An antibody Fv against a bacterial PemK/MazF family toxin

The surface covered by the binder was a patch of beta strands, bordered by loops and a short stretch of helix, with hydrophobic, polar and charged side chains side by side. It belonged to a PemK/MazF family toxin from a bacterial type II toxin-antitoxin system. The binder was an antibody Fv, made of the variable domains of a heavy chain (HC) and a light chain (LC).

Target sequence: MTNYKRGDIVIVSFVFSDESGVKQRPAVIISTDAYHRQRQEVIIQAVTSRTDRILTGDYLIRDWKQAKLVSPSVATGIIRTVKRDMIIRKLGTLSNYDLNEIEHKLISIIGLKRSVAK

Starting design: VH: EVQLVQSGAEVKKPGASVKVSCKASGYTSNIRVLHWVRQAPGQGLEWIGGILIKMNKAVYRRKFQGRVTMTADTSTSTVYMELSSLRSEDTAVYYCARQSPYLALDVWGQGTLVTVSS VL: DVQVTQSPSSLSASVGDRVTITCRSSQSILSYSYVYSLSWYLHKPGKAPQLLIYEISNRASGVPDRFSGSGSGTDFTLTISSLQPEDFATYYCMQNRDSRVTFGQGTKVEIK

Predicted structure:
């Protein structure tokens, strides 16, 4: 029923093993529609408002207001696969610019190589 | 339209346990989180805990940790709250409430009066 | 945990009055880049609480437009622009950060 798409900013419920509880956090959906049609999972990147420590694979979101985030935010290099049922709701959608930049970071994070024409 | 229907009033002696049920009816189907809130005579609203229904995983207010257990039966669309080692100060009306996608409590049960007396 | 404190604890007002209730959180309720989770409820004896305002300023379905919410950071306000007879009740603010809920202590609005 719910049609989440690549580039959507969603609020996800995370269950932590330390029994401190359930936390709701923003995340970017990076998985494709083809992936979603065949699975109950989505692949996400965690989003944080900590902008003072940009680590390898992190991307500072340029158009955070357009995405309906309420403060400057980082799409972190922390990638997770979660059940679609853990998504509480859609908050907004990344600009095409920011989604493209995140894609470039993902290539670096997982060590993919682009084809080079010879 | 979702409705929450709770079990009937209970009278208990100190030291006993009580188990209150909350059954969802109507079909918007995806109740993800349900909370329990009580009000003792002359007091304000007090949160007891909440349960992530599909995970059957609860978070309890620290005050109630060790005395409360929340469980879900998805086959009957029913959530239970059991409070043990009852004291007279546990006399209250107990409500179940649905958490909306916007993290508010938008649908409430009718309340269950629990009276703890000698 | 985030605590919320309401002011005043009670007030007396007449039909037609403008009523303002404040709620202050012990920490900012903004968390991780989205607006949380400050809501307002009406509660009358013998009835279940009723959601009035969610996400600071959005009226729930069926709630009259005389009810409005505002605020930012740690300071939030519920306003009833012209009090009606059915509005005499106890009002609560609530925060829900990280699935741990806290209610304010309540504000009783009584007829003068």

All structures and effects on binding described here came from computational prediction, not laboratory measurement. Positions are numbered sequentially along each chain, not by an antibody numbering scheme, and residues without an HC or LC label belong to the target.

In the starting design, CDR-H2 lay across V15, G21, V22 and M86, with HC K54 forming a salt bridge to D85. HC P101 and HC Y102 of CDR-H3 rested against R89, which also paired with LC E55. CDR-L1 covered I11, R25, P26, L69 and V70, while CDR-L3 followed the strand from V22 to R25. Each round applied one or more mutations to the running best, initially this design.

Round 1. The mutation was S to A at LC position 99, in CDR-L3. Computationally, the binder carrying it bound unfavorably compared with the running best. The serine had touched V22 and hydrogen bonded to the V22 backbone and to Q24, whereas alanine only rested against Q24. HC Q99 and LC N96 gained hydrogen bonds to Q24, but HC P101 lost its backbone bond to R89. Removing a hydroxyl from beside a polar strand probably cost more than these adjustments returned, and the serine stayed.

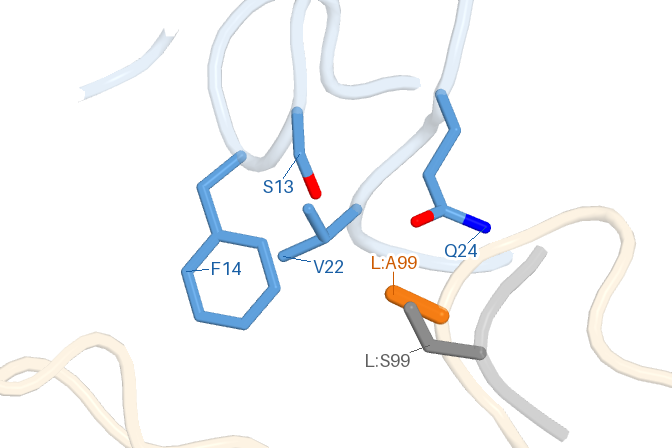
S to A at LC position 99 beside target V22 and Q24, with the old side chain in gray, the new one in orange and target residues in blue. These views use one predicted model apiece and draw its polar contacts as dashes; the text counts only contacts that most of the models share.

Round 2. The mutation was Y to P at LC position 34, in CDR-L1. With it installed, the design was predicted to be a superior binder. Tyrosine had lain against I11 and P26. Proline nestled among P26, S49 and L69, and its backbone hydrogen bonded to that of V70. LC L30 and LC Y32 also gained backbone hydrogen bonds to S49, although some contacts along K23 to R25 disappeared. Proline restricts the backbone, and it may have held CDR-L1 in a shape that matched these target loops. This design became the running best.

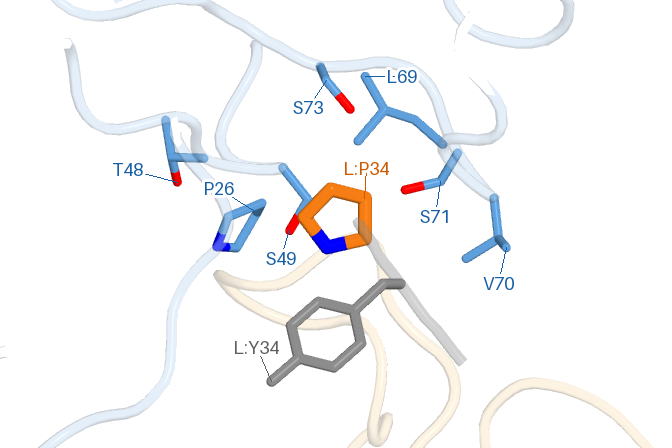
Y to P at LC position 34, with target P26, S49, L69 and V70.

Round 3. After L to T at HC position 52, in CDR-H2, the binder showed a loss in predicted affinity relative to the running best. Leucine had leaned on M86 in the helix, while threonine only grazed V22. LC S99 also lost its packing against V22. The shorter, more polar side chain apparently could not reach the methionine, so leucine was retained.

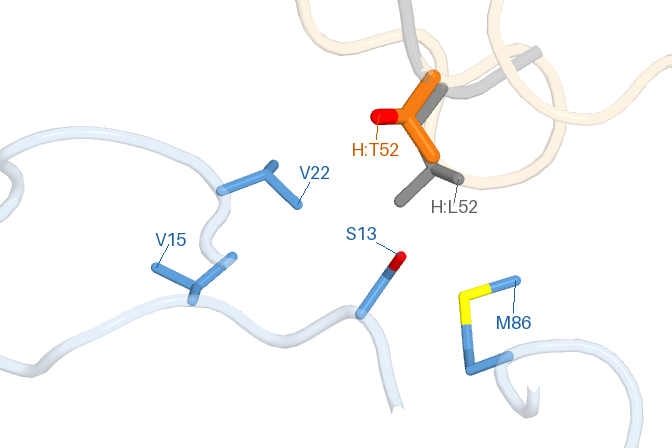
L to T at HC position 52, with target S13, V15, V22 and M86.

Round 4. The mutation was R to L at HC position 32, in CDR-H1, and in the prediction it looked like an improvement. In the running best, arginine had made only glancing contact with D85 and I87. Leucine settled against I88, while LC S99 lost its packing on Q24. A likely explanation was that a hydrophobic side chain suited the isoleucine better than a flexible, charged one without a firm partner. The mutation was carried forward.

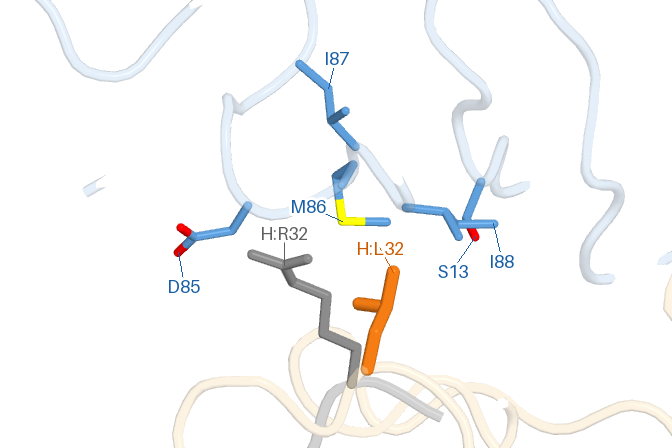
R to L at HC position 32, with target D85, M86, I87 and I88.

Round 5. The binder carrying V to F at HC position 59, in CDR-H2, was computed to bind less favorably than the running best. Valine had covered G21 and V22. Phenylalanine covered S20 and V22, and LC D98 gained contact with K23. These modest changes did not explain the decline, and the running best kept its valine.

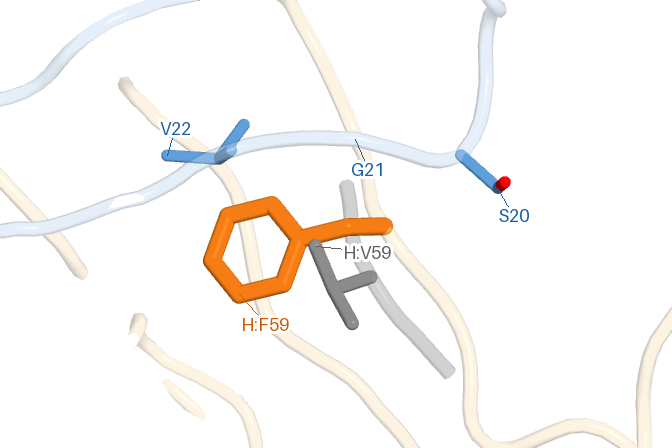
V to F at HC position 59, with target S20, G21 and V22.

Round 6. With V to Y installed at HC position 33, in CDR-H1, the design was predicted to be a roughly equivalent binder. Valine had scarcely reached S13, and the larger tyrosine made contact with V22. Since CDR-H2 already covered V22, further packing there may have added little. The mutation was not kept.

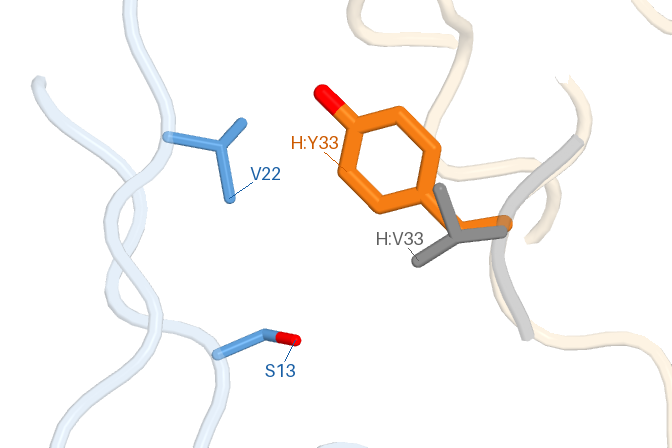
V to Y at HC position 33, with target S13 and V22.

Round 7. After P to G at LC position 34, the binder showed a large loss in predicted affinity. Proline had fitted against P26, S49 and L69 and bonded to the V70 backbone, but glycine merely brushed P26 and V70. The binder shifted on the target, LC L30 and LC Y32 lost their backbone bonds to S49, and LC V35 came away from P26. Glycine offers no side chain and frees the backbone, so it probably loosened the surrounding loop. Proline stayed.

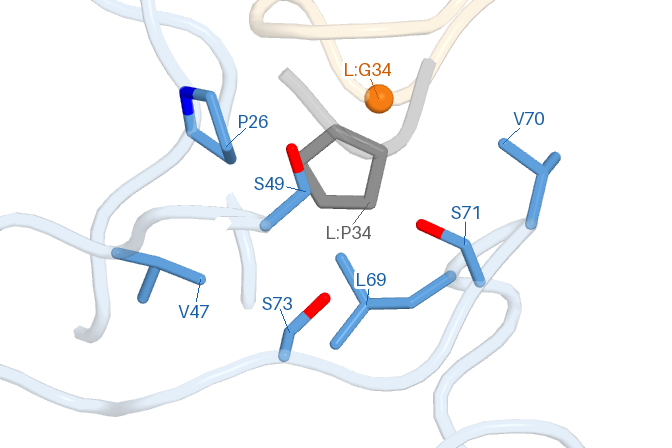
P to G at LC position 34, with target P26, S49, L69 and V70.

Round 8. The mutation was P to D at LC position 34, and the modelled mutant looked like a long step backward. It could not be placed reliably on the target, so there were no new contacts to compare with those of proline. Plausibly, aspartate both removed the backbone restraint and brought a charge toward the nonpolar P26 and L69, where shedding its water would be costly. The running best was unchanged.

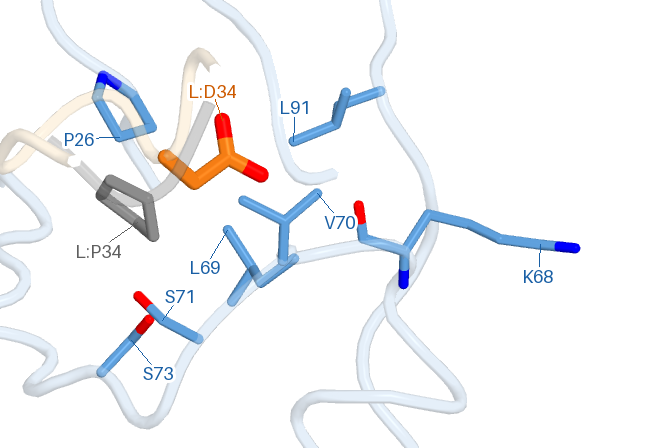
P to D at LC position 34, laid onto the earlier design's pose, with target P26, L69, V70 and S73.

Round 9. The mutation was V to W at LC position 35, in CDR-L1. Computationally, this binder bound far less favorably than the running best. Valine had sat against I11 and P26, and the tryptophan variant gave no dependable binding geometry. Both residues are hydrophobic, which suggested that the trouble was size, with too little room for an indole ring. Valine was retained.

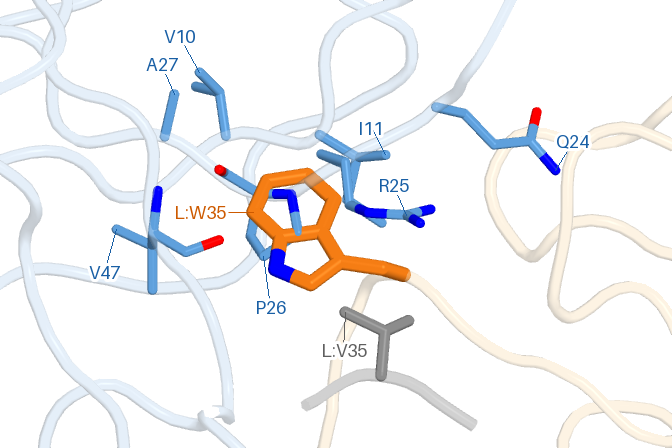
V to W at LC position 35, laid onto the earlier design's pose, with target I11, R25, P26 and V47.

Round 10. The mutations were L to Q at HC position 52, P to E at HC position 101 and L to N at HC position 103. With these installed, the design was predicted to be a greatly inferior binder. HC L52 had touched S13, V22 and M86. In CDR-H3, HC P101 had rested on R89 and bonded to it through the backbone, and HC L103 had met Q24 and I88. The mutant's placement was too uncertain to read. Trading nonpolar packing for polar groups was a plausible cause, but no single mutation could be blamed, and none was kept.

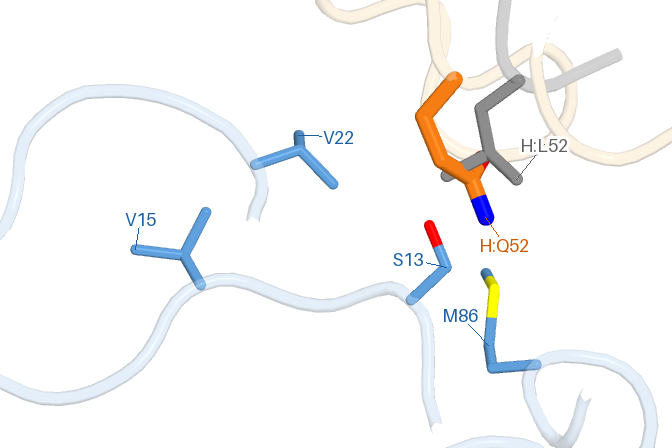
L to Q at HC position 52, with target S13, V15, V22 and M86.

Round 11. After P to Y at LC position 34, which restored the starting residue, predicted affinity fell far below that of the running best. Tyrosine touched P26 and L91 but lacked proline's contacts with S49, L69 and V70. LC L30 and LC Y32 lost their backbone bonds to S49, although LC S31 gained one, and HC L32 moved from I88 to M86. Since small, charged and aromatic replacements had all fared poorly, the shape imposed by proline seemed to matter. It remained in place.

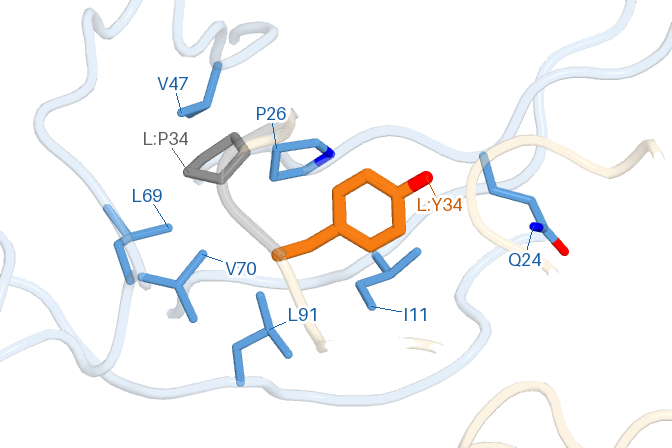
P to Y at LC position 34, with target P26, L69, V70 and L91.

Round 12. The mutations were V to F at HC position 59, Y to D at LC position 32 and S to A at LC position 99. In the prediction, this mutant looked like an improvement. LC D32 kept the tyrosine's backbone bonds to T48 and S49 and its packing on R50, while adding a backbone-to-backbone bond with S49 and a salt bridge to R50. HC F59 touched V22 but no longer G21, and LC A99 exchanged a hydrogen bond to Q24 for packing against V22 and Q24. LC S33 also reached R25, and LC P34 reached T48. The phenylalanine and alanine had each been unfavorable alone, so the new charge pair was an attractive explanation. However, the aspartate was never tested alone, and the alanine had been tested in an earlier background, so the gain could be assigned only to the combination. All three were carried forward.

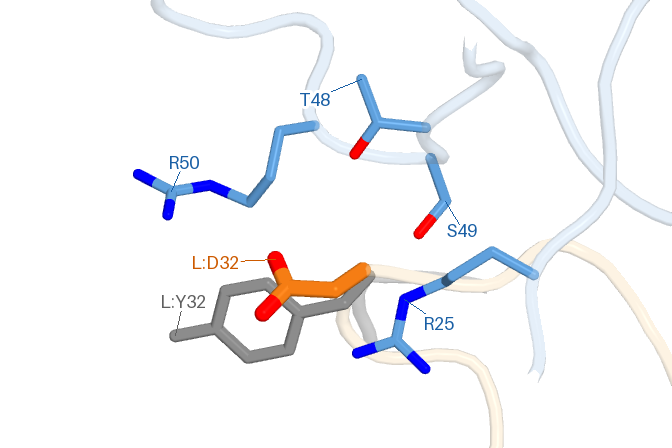
Y to D at LC position 32, with target R25, T48, S49 and R50.

Round 13. The mutations were D to K at LC position 32, P to Y at LC position 34 and N to E at LC position 96. The binder carrying them was computed to bind unfavorably compared with the running best. Lysine gave up the bonds to T48, S49 and R50 and lay against R25, positive beside positive. Tyrosine made many contacts, including hydrogen bonds to S73 and the S49 backbone, but lacked proline's backbone bond to V70. LC E96 kept a side-chain bond to Q24 and lost the backbone one, while the bonds from HC Q99 to Q24 and LC L30 to S49 vanished. Charge repulsion and an altered loop may both have contributed. The set was discarded.

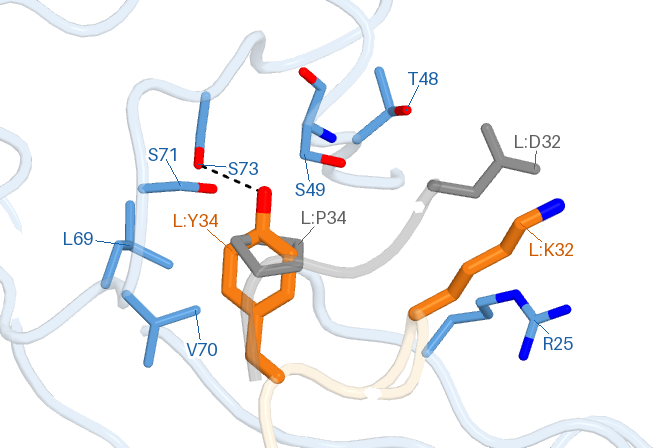
P to Y at LC position 34 and D to K at LC position 32, with target R25, S49, V70 and S73.

Round 14. The mutations were D to K at LC position 32, P to Y at LC position 34 and R to Y at LC position 97. With these installed, the design was predicted to be an inferior binder. Lysine left T48, S49 and R50 for a backbone bond to S71. LC Y34 lay on R25 and P26 and bonded to the Q24 backbone, away from L69 and V70, and LC L30 again lost S49. In CDR-L3, LC Y97 hardly met R25, where arginine had placed a like charge. Any relief of that repulsion was apparently outweighed by the other changes, and the set was not kept.

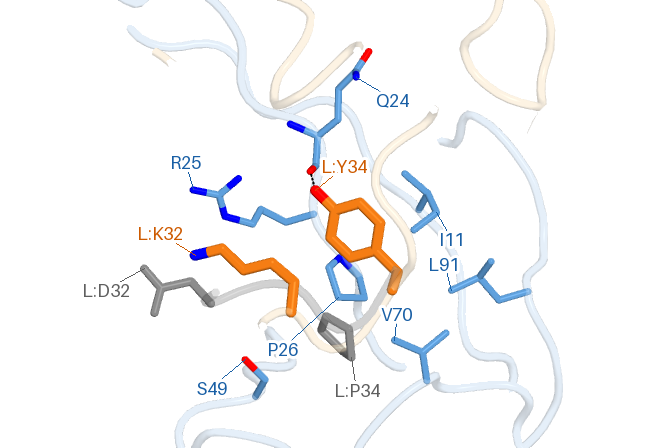
P to Y at LC position 34 and D to K at LC position 32, with target Q24, R25, P26 and S49.

The best design overall came from round 12. It differed from the start by R to L at HC position 32, V to F at HC position 59, Y to D at LC position 32, Y to P at LC position 34 and S to A at LC position 99. It was predicted to bind far better than the start, and its interface was modelled with confidence.

Final design: VH: EVQLVQSGAEVKKPGASVKVSCKASGYTSNILVLHWVRQAPGQGLEWIGGILIKMNKAFYRRKFQGRVTMTADTSTSTVYMELSSLRSEDTAVYYCARQSPYLALDVWGQGTLVTVSS VL: DVQVTQSPSSLSASVGDRVTITCRSSQSILSDSPVYSLSWYLHKPGKAPQLLIYEISNRASGVPDRFSGSGSGTDFTLTISSLQPEDFATYYCMQNRDARVTFGQGTKVEIK

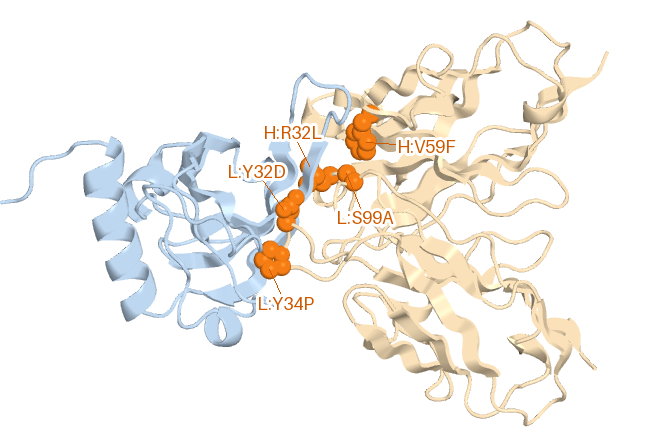
The whole final complex, with the target in pale blue, the binder in pale orange and the side chains that differ from the start as orange spheres.

Taken together, the predictions favored a CDR-L1 fitted closely to P26 and the target loops around S49 and V70. That meant proline at LC position 34, a compact hydrophobic residue at LC position 35 and backbone hydrogen bonds to S49. An acidic LC position 32 facing R50 was favored in combination with HC F59 and LC A99, neither of which helped alone. On the HC side, the predictions favored leucines at positions 32 and 52 against I88 and M86, with HC P101 and HC L103 supplying further packing. The best design also kept hydrogen bonds to Q24 and salt bridges from HC K54 to D85, LC E55 to R89 and LC D98 to R25, although those bridges were not tested directly. The choices to avoid were glycine, aspartate or tyrosine at LC position 34, great bulk at LC position 35, polar replacements in the hydrophobic HC patch and, less certainly, a positive charge at LC position 32 near the target's arginines.